Computed substitutions in a nanobody against a WXG100 family protein from Micrococcales

The target was a WXG100 family type VII secretion target from Micrococcales, and the sequence used may be only one domain of it. Proteins of this family are small, largely helical and exported by type VII secretion systems.

Target sequence: MSQSYDRSTFYGIDTQATRDGATSMQGNADDLGSMVQDISSLLGEVLWIGPAAQRFKGEWDGSMRPQMQQAADSLQANAAEMRRRADAQDAASA

The binder was a nanobody, a single antibody domain that meets its target mainly through three loops, CDR1, CDR2 and CDR3.

Starting nanobody sequence: EVQLVESGGGLVQAGGSLRLSCVASGIGYTLKFMAWYRQPPGNERDWVATIYRTATIYADSVKGRFTVSRDNAKNTLYLQMNSLEPEDTATYYCWDVLKDIWGQGTLVTVSS

Modelled complex:
């Protein structure tokens, strides 16, 4: 590595930004999971009378909830990967 | 008594944009679990988007083009519609999912 242009310092800035991004992404995943739980609880108290309400329940069960859960899982997985890459980069730069 | 009133509809060229509003009124009422639906001419109402707290979800047909949001201080729900296509022509409704309250709708016409 060139001593004039310290790549470890440059990568150190990058890995901190990566860890900050991972923390934010994990927070978003947690919020999304919490919202799925809240919505499921609220909808458990609804009387599903009428065609519009029954159709929404079908859309929630079949599409909305799975999409939200998948997004939360993906954000969590991406945050974990970001941390693994930052750790590996720090170890390579030590 | 709770009322939802949509506005912002109109005639727009394909590729254009519109922003719909849904103003809620009623003592003690706040927007919680809301959805946008649309009814194309001669068809049933189709789900467009849903919002609860900060979570938003969209039908595949509008994902990436439409954005739902709200301003709690104004008790107003919004639907920003970009890259409009003739297939988006419909009467748009806001709906309170938990209370089963619908607005009267606002017509959007997208010309080619």
């Amino acid at each position: 590595m060139s001593q004039s242009y310290d790549r470890s310092t440059f990568y150190g800035i990058d890995t901190q930004a990566t860890r900050d991004g991972a923390t934010s992404m994990q927070g978003n995943a947690d919020d999304l999971g919490s919202m799925v739980q809240d919505i499921s609880s609220l909808l458990g108290e609804v009387l599903w009378i009428g065609p519009a309400a029954q159709r929404f329940k079908g859309e929630w069960d079949g599409s909305m909830r799975p999409q939200m859960q998948q997004a939360a899982d993906s954000l969590q997985a991406n945050a974990a990967e970001m941390r693994r890459r930052a750790d590996a980069q720090d170890a390579a730069s030590a | 008594e709770v009322q939802l009133v949509e506005s912002g509809g109109g005639l727009v060229q394909a590729g254009g944009s519109l922003r719909l509003s849904c103003v809620a009124s009623g003592i003690g009422y706040t927007l919680k679990f809301m959805a946008w639906y649309r009814q194309p001419p001669g068809n049933e109402r189709d789900w467009v988007a849903t919002i609860y707290r900060t979570a938003t979800i969209y039908a595949d047909s509008v994902k990436g083009r439409f954005t739902v949001s709200r301003d709690n201080a104004k008790n107003t729900l919004y639907l920003q519609m970009n890259s409009l296509e003739p297939e988006d022509t419909a009467t748009y409704y806001c709906w309170d999912v938990l209370k089963d309250i619908w607005g009267q709708g606002t017509l959007v016409t997208v010309s080619s």

Residues of both chains are numbered sequentially along the sequences shown, not by an antibody scheme. Every structure and every outcome below was computed; no binding measurement supports any of them, and whether any of these designs binds in reality is unknown.

The site on the target was a mostly greasy surface built from two helical stretches and the loop between them. One stretch supplied S34, M35, D38, I39, L42 and L43; the other supplied A52, A53, F56, W60, M64 and M68. The loop contributed V46, W48 and G50, the last two belonging to the family's W-X-G motif. D38 was the notable acidic spot in this surface.

In the starting model, the nanobody's CDR1 residue F33 sat against target I39, L43 and F56. In CDR2, Y52 lay over M35, D38, I39 and L42, R53 paired its charge with D38 while resting on M35, and I57 reached M64 and M68. In CDR3, W95 and V97 met F56, and L98 met L42. Framework residues D46 and E44 formed salt bridges with target R55. This starting nanobody was the first baseline.

The first mutant carried the substitution F33→P in CDR1. Its complex with the target was predicted to be looser than that of the baseline. F33 had been an aromatic contact for target I39, L43 and F56, whereas the model could not place P33 with confidence. Proline is smaller, not aromatic and restricts the backbone, so it was probably a poor replacement in a loop that has to present a greasy side chain. The baseline was unchanged.

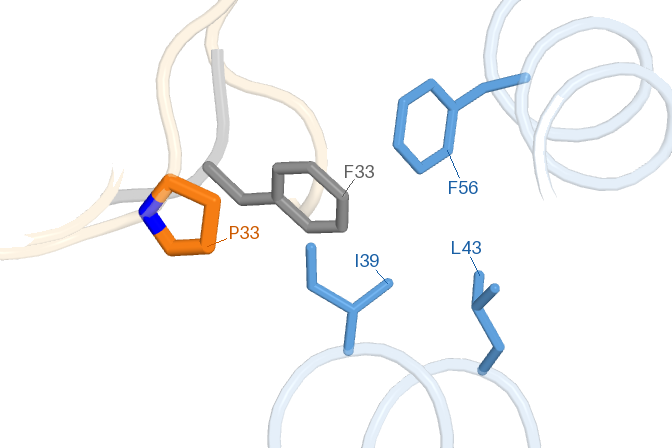
Close-up of F33→P, with the old side chain in gray, the new one in orange and target residues I39, L43 and F56 in blue. These views use one predicted model apiece and draw its polar contacts as dashes; the text counts only contacts that most of the models share.

The next mutant carried Y58→V, at the end of CDR2. The predicted effect was neutral for binding. Y58 had only grazed target Q67, and V58 made no lasting contact with the target. With so little interaction there to begin with, exchanging a large polar aromatic for a small aliphatic side chain probably had little to disturb. The baseline stayed as it was.

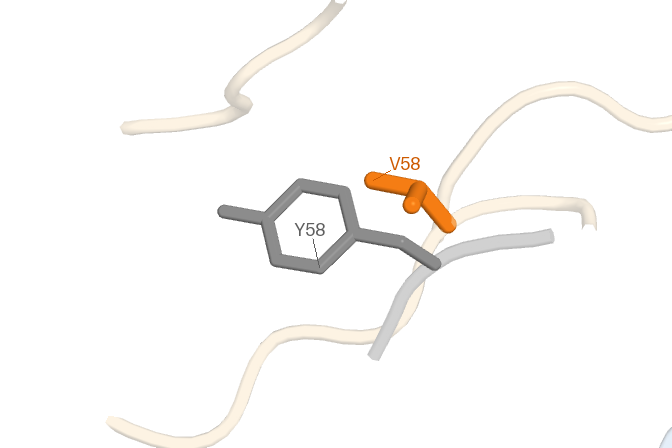
Close-up of Y58→V, where no target residue is close enough to be drawn.

In the following mutant, the substitution was Y52→W, in the middle of CDR2. With it, the overall complex was predicted to be more loosely bound. Y52 had covered target M35, D38, I39 and L42, a mixed patch with one acidic residue among greasy ones. No reliable position emerged for W52. Tryptophan is also aromatic, but it is bulkier and lacks the tyrosine hydroxyl, so aromatic character alone was apparently not enough. This mutant was not carried forward.

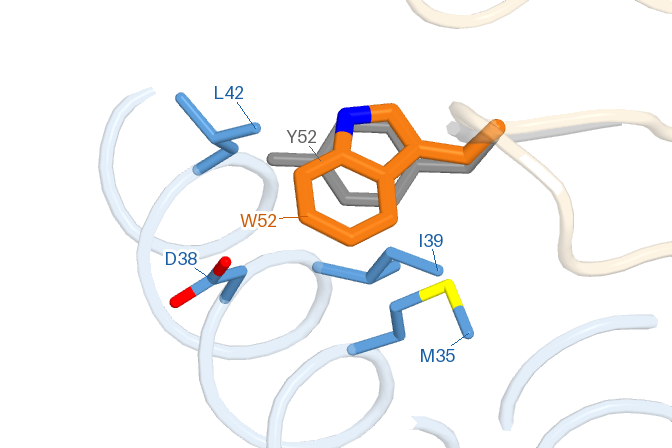
Close-up of Y52→W, laid onto the earlier design's pose, with target residues M35, D38, I39 and L42.

Another mutant combined Y52→F + R53→L, neighboring substitutions in CDR2. This variant was predicted to bind the target less strongly than the baseline. Y52 had covered M35, D38, I39 and L42, while R53 had rested on M35 and formed a salt bridge with D38. Neither new side chain could be placed confidently. Leucine carries no charge and cannot pair with D38, which may have contributed, but the two substitutions were made together and their effects cannot be separated. The baseline was kept.

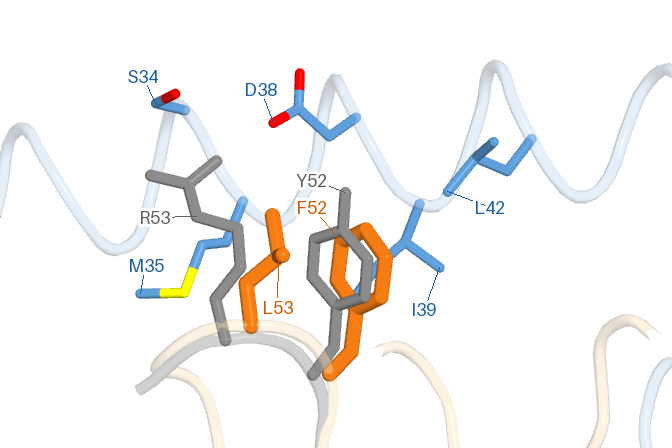
Close-up of Y52→F + R53→L, laid onto the earlier design's pose, with target residues S34, M35, D38, I39 and L42.

R53→G was then tested alone. Making this substitution lowered the predicted binding to the target. Arginine had offered both a positive charge to D38 and a long side chain lying on M35. Glycine offers neither, and the model gave no trustworthy arrangement for it. The loss of charge and reach is a likely reason for the decline, and here no second substitution confused the reading. The baseline remained in place.

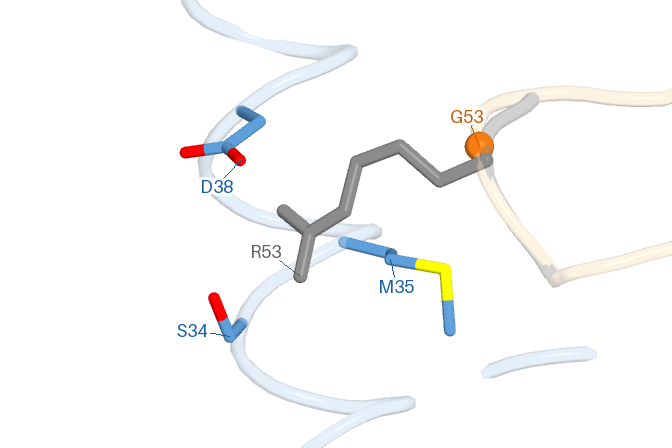
Close-up of R53→G, laid onto the earlier design's pose, with target residues S34, M35 and D38.

The next mutant carried Y52→G. Its complex with the target was predicted to be looser than the baseline complex. The tyrosine that had covered M35, D38, I39 and L42 was reduced to a residue with no side chain, and G52 had no dependable pose. Removing the whole aromatic group probably left this patch of the target without its main partner. The baseline did not change.

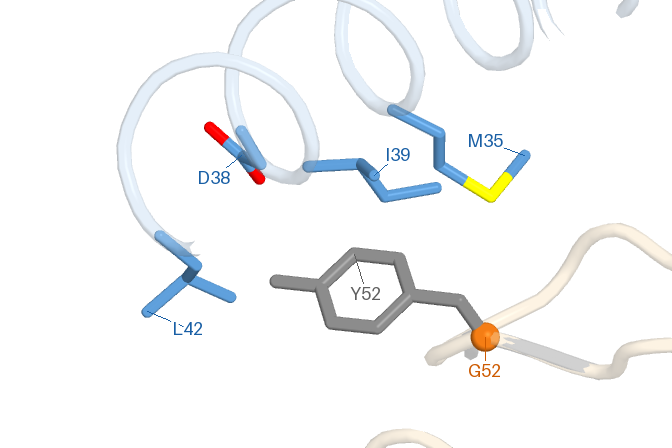
Close-up of Y52→G, laid onto the earlier design's pose, with target residues M35, D38, I39 and L42.

In CDR3, a mutant was made with L98→N. The predicted effect was unfavorable for binding. L98 had made a greasy contact with target L42, and the model was unsure where N98 would lie. Asparagine is polar and a weak match for a leucine, so the exchange probably cost hydrophobic contact. L98 was therefore retained in the baseline.

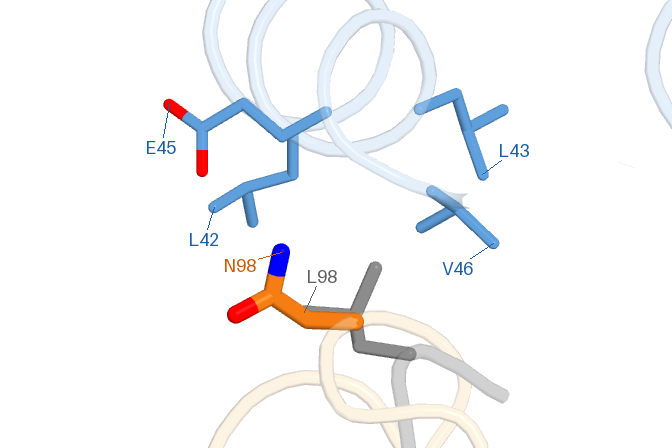
Close-up of L98→N, with target residues L42, L43, E45 and V46.

One residue earlier in CDR3, the mutant carried V97→I. With it, the overall complex was predicted to be just as tightly bound. V97 had rested on target F56, and I97 did the same. Both side chains are aliphatic and branched close to the backbone, and the slightly larger one brought no new partner, which fits the flat outcome. The baseline was left unaltered.

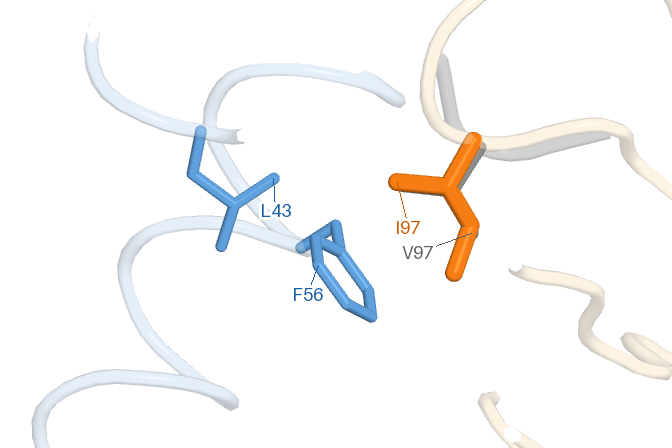
Close-up of V97→I, with target residues L43 and F56.

A mutant then combined I57→L in CDR2 with W95→Y in CDR3. This variant was predicted to bind the target more strongly than the baseline. L57 kept the contacts of I57 with M64 and M68 and added Q67. W95 had been pressed against F56, whereas Y95 lay more lightly near W48, A52, A53 and F56. Elsewhere, the salt bridge between binder D46 and target R55 disappeared, so the gain did not depend on keeping it. A smaller, more polar aromatic may have suited the alanines near position 95, but the contributions of the two substitutions cannot be told apart here. The I57→L + W95→Y mutant became the new baseline.

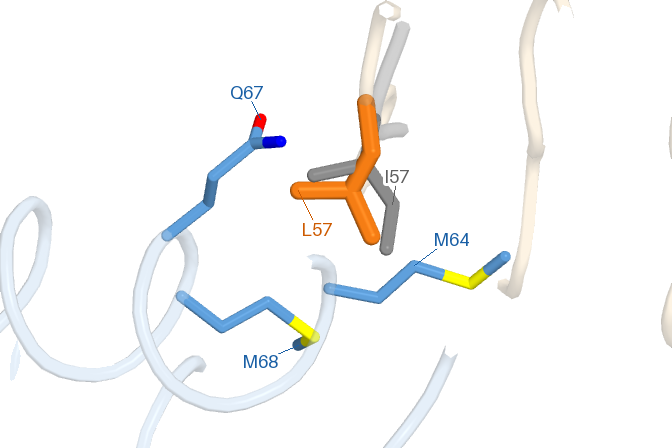
Close-up of the I57→L substitution, with target residues M64, Q67 and M68.

On this new baseline, CDR1 was changed by F33→L. Making this substitution raised the predicted binding to the target. F33 had met I39, L43 and F56; L33 kept I39 and F56 but was no longer in close contact with L43. The contacts alone do not explain the gain. One possibility is that a smaller, flexible aliphatic side chain was easier to accommodate than a phenyl ring while remaining greasy. The substitution was carried forward, so the baseline now held L33, L57 and Y95.

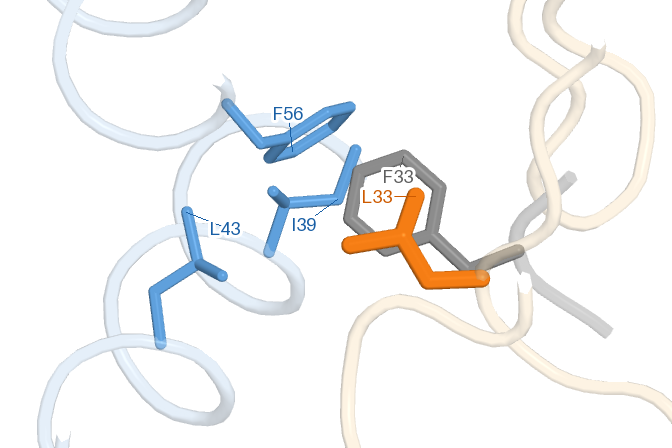
Close-up of F33→L, with target residues I39, L43 and F56.

The next mutant combined T54→S in CDR2 with Y95→W in CDR3. Its complex was predicted to be looser than that of the baseline. S54 only brushed M35, just as T54 had. Y95 had rested on A52 and hydrogen-bonded to the backbone of A53; W95 touched A52, A53 and F56 without that hydrogen bond. R53 also gained a hydrogen bond to target S34. The lost polar contact at position 95 is a plausible cause, though the paired substitutions leave this open. The baseline kept T54 and Y95.

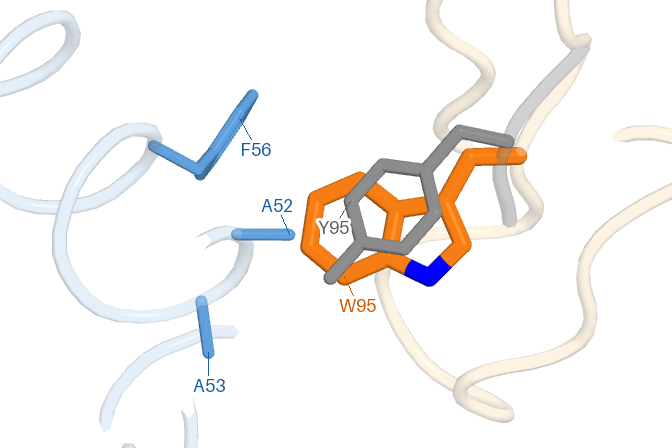
Close-up of the Y95→W substitution, with target residues A52, A53 and F56.

Position 97 was revisited with V97→L. The predicted effect was favorable for binding. V97 had met F56, while L97 met both F56 and A53. Around it, Y37 came to rest on A52, W47 on F56 and L57 on W60, while L33 lost its contact with F56 and T50 its contact with M64. The extra reach of leucine probably helped it to span two neighboring target residues. Isoleucine has the same number of carbons but had brought no such addition in the earlier baseline, so side-chain shape may matter as well as bulk. V97→L was carried forward, joining L33, L57 and Y95 in the baseline.

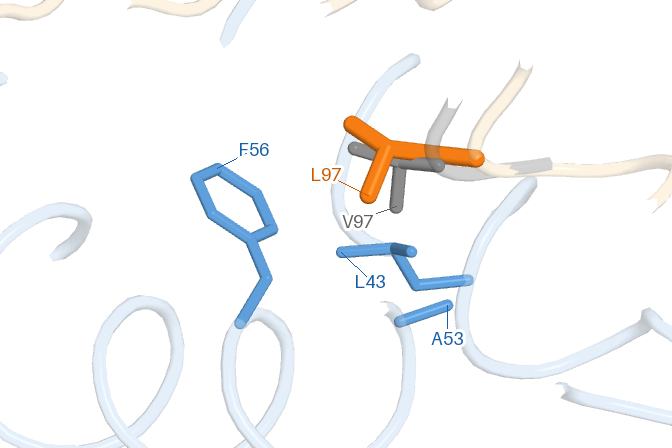
Close-up of V97→L, with target residues L43, A53 and F56.

A further mutant carried Y52→K. With it, the overall complex was predicted to be much more loosely bound. In this baseline Y52 lay on M35, D38, I39 and L42 and also hydrogen-bonded to D38. K52 had no settled position in the model. Lysine could in principle attract the acidic D38, but it lacks an aromatic ring to cover the greasy residues around it, and charge alone seemingly did not compensate. Y52 stayed in the baseline.

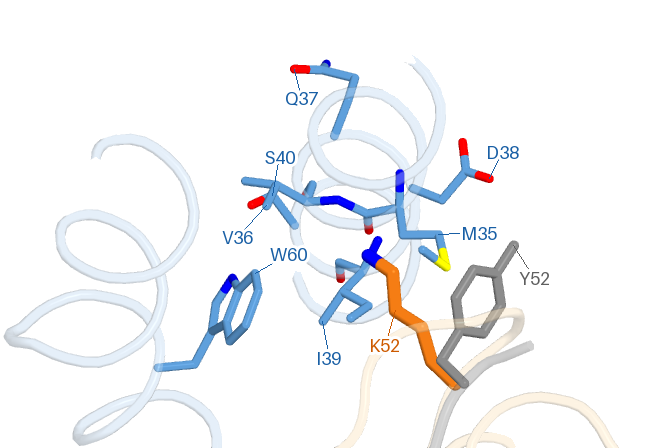
Close-up of Y52→K, laid onto the earlier design's pose, with target residues M35, V36, Q37, D38, I39, S40 and W60.

The same position was tested with Y52→N. This variant was predicted to bind the target far less strongly than the baseline. The tyrosine's broad contact with M35, D38, I39 and L42 and its hydrogen bond to D38 were replaced by a side chain whose location was uncertain. Asparagine is polar but small, so it probably could not cover the patch. The baseline was again unchanged.

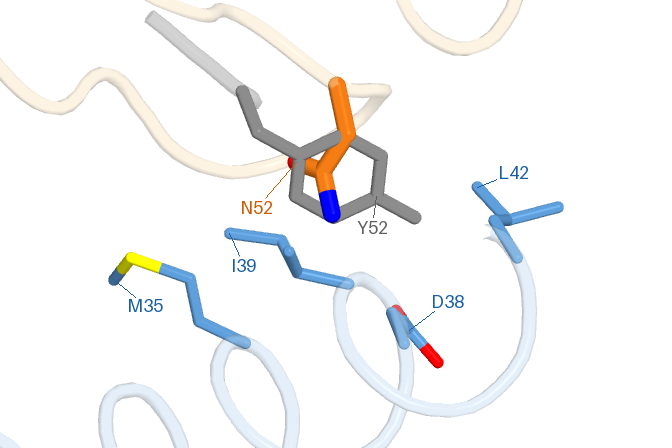
Close-up of Y52→N, with target residues M35, D38, I39 and L42.

Another mutant combined L57→V + Y95→W. Making both substitutions sharply lowered the predicted binding to the target. L57 had reached F56, W60, M64 and M68, and Y95 had rested on A52 and A53; neither replacement could be located with confidence. Valine is shorter than leucine and may have reached these residues less well, but this pair does not show which substitution did the damage. The mutant was set aside.

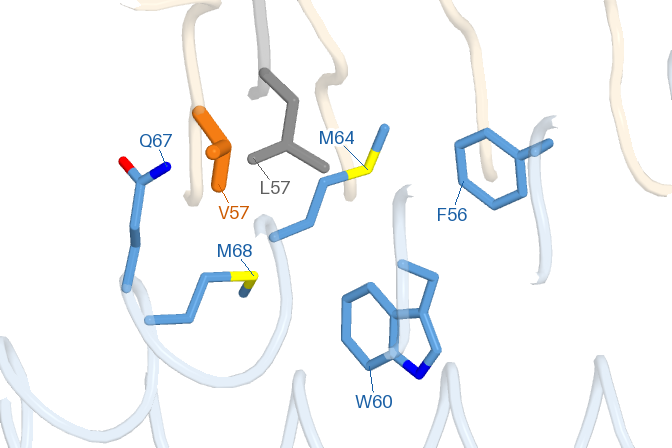
Close-up of the L57→V substitution, with target residues F56, W60, M64, Q67 and M68.

The next mutant combined L33→V in CDR1 with Y52→H in CDR2. Its complex with the target was predicted to be far looser than the baseline complex. L33 had touched I39 and L43, and Y52 had covered M35, D38, I39 and L42 with a hydrogen bond to D38. The model settled on no clear pose for either V33 or H52. Both replacements are smaller than the residues they displaced, which may have cost coverage, but their separate effects are unknown. The baseline was retained.

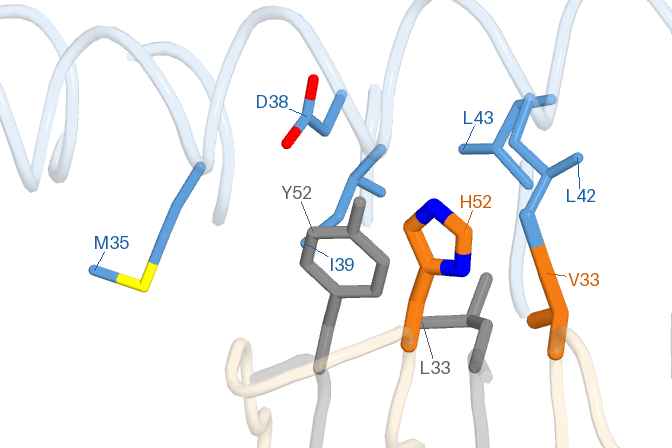
Close-up of Y52→H + L33→V, with target residues M35, D38, I39, L42 and L43.

Late in CDR3, a mutant carried D100→G. The predicted effect was strongly unfavorable for binding. D100 had sat against target G50 in the W-X-G loop, and G100 had no confident placement. Glycine removes the side chain and makes the backbone more flexible, which may have disturbed the loop as well as the contact; the single contact lost hardly accounts for so large a drop. D100 remained in the baseline.

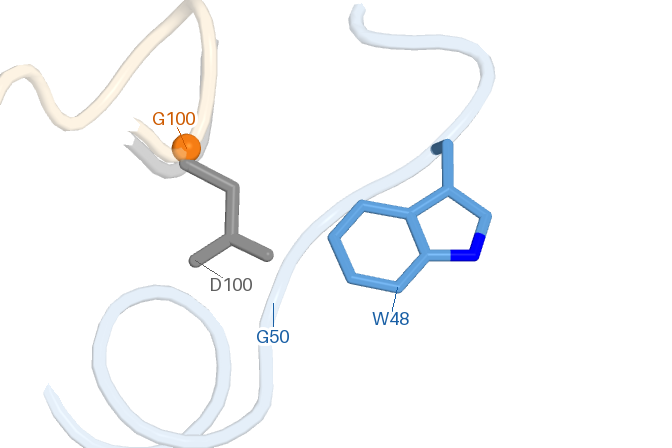
Close-up of D100→G, laid onto the earlier design's pose, with target residues W48 and G50.

Y95→W was then examined by itself. With it, the overall complex was predicted to be much more loosely bound. Y95 had rested on A52 and A53, while W95 shifted to A53 and F56. W47 gained E59 and L97 gained L43, but L33 lost L43, W47 lost F56 and L57 lost W60. The bulkier tryptophan probably displaced its neighbors, exchanging several greasy contacts for others that served less well. Because it stood alone, this mutant tied the decline to position 95 in this baseline, which kept Y95.

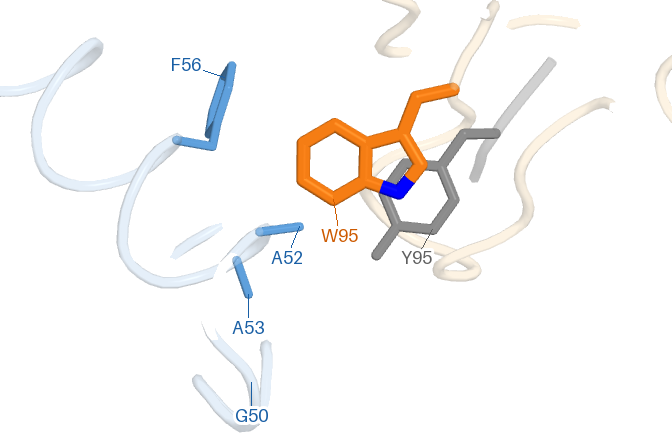
Close-up of Y95→W, with target residues G50, A52, A53 and F56.

A mutant also combined R53→K + T54→F in CDR2. This variant was predicted to bind the target less strongly than the baseline. K53 kept the salt bridge with D38 and the contact with M35 but lost the hydrogen bond that R53 had made to S34. F54 rested on M35, which T54 had only brushed. The added greasy contact did not bring a gain, and the missing hydrogen bond is a possible reason, though the pairing prevents a firm assignment. The baseline was not replaced.

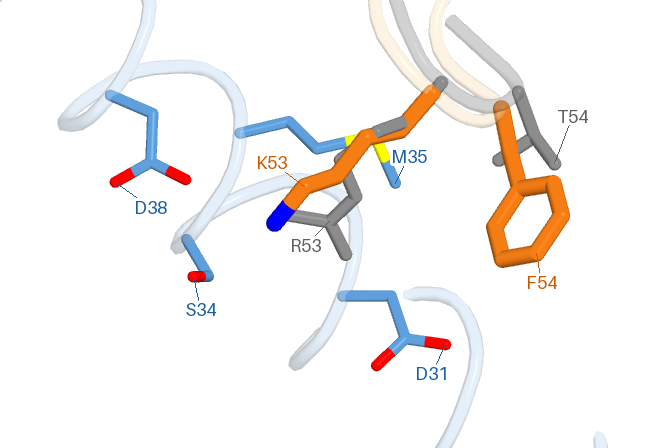
Close-up of R53→K + T54→F, with target residues D31, S34, M35 and D38.

The best design overall was therefore the mutant that carried F33→L, I57→L, W95→Y and V97→L relative to the start. It was predicted to bind far more strongly than the starting nanobody, and its modelled interface was confident.

Sequence of the best design: EVQLVESGGGLVQAGGSLRLSCVASGIGYTLKLMAWYRQPPGNERDWVATIYRTATLYADSVKGRFTVSRDNAKNTLYLQMNSLEPEDTATYYCYDLLKDIWGQGTLVTVSS

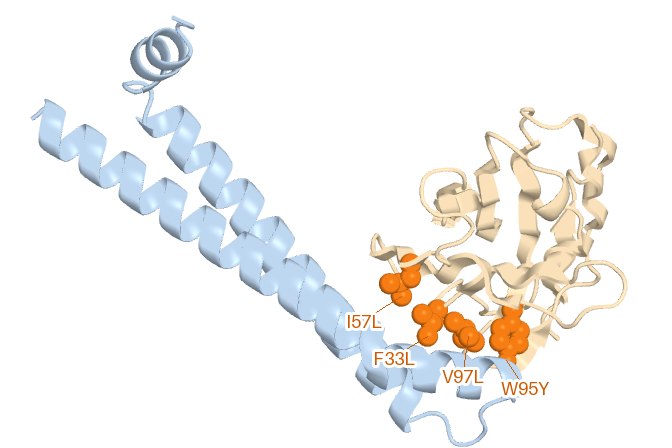
The whole final complex, with the target in pale blue, the binder in pale orange and the side chains that differ from the start as orange spheres.

Taken together, the predictions favor a binder that covers the greasy helical surface closely and answers D38 with well-placed polar groups. Position 52 carried much of this interface. Tyrosine was favored there: its ring covered M35, I39 and L42, and in the best design it also hydrogen-bonded to D38. Tryptophan, glycine, lysine and asparagine each lowered predicted binding on their own, and phenylalanine and histidine appeared only in poorer pairs. Next to it, arginine was favored at position 53, where it joined D38, M35 and S34. Glycine was worse alone, while the leucine and lysine results remain tied to their partners.

For the greasy contacts, leucine was favored at positions 33 and 97, each supported by a substitution made alone. Proline at 33 was unfavorable, and isoleucine at 97 was neutral in an earlier baseline. Leucine at 98 was preferred to polar asparagine. Leucine at 57 is a reasonable choice for reaching F56, W60, M64 and M68, but less certain, because both tests there involved position 95 as well. At 95, beside A52 and A53, tyrosine was favored over the bulkier tryptophan, most clearly when that exchange was made alone.

Aspartate at position 100, against G50, should be kept in preference to glycine, though the contacts only partly explain why. Position 58 tolerated valine and appears to matter little, while position 54 remains unresolved because both of its substitutions were paired with others. What the predictions advise against is removing the side chains that meet D38, placing small or polar residues where leucine covers the helices, and crowding the alanines with a larger aromatic ring.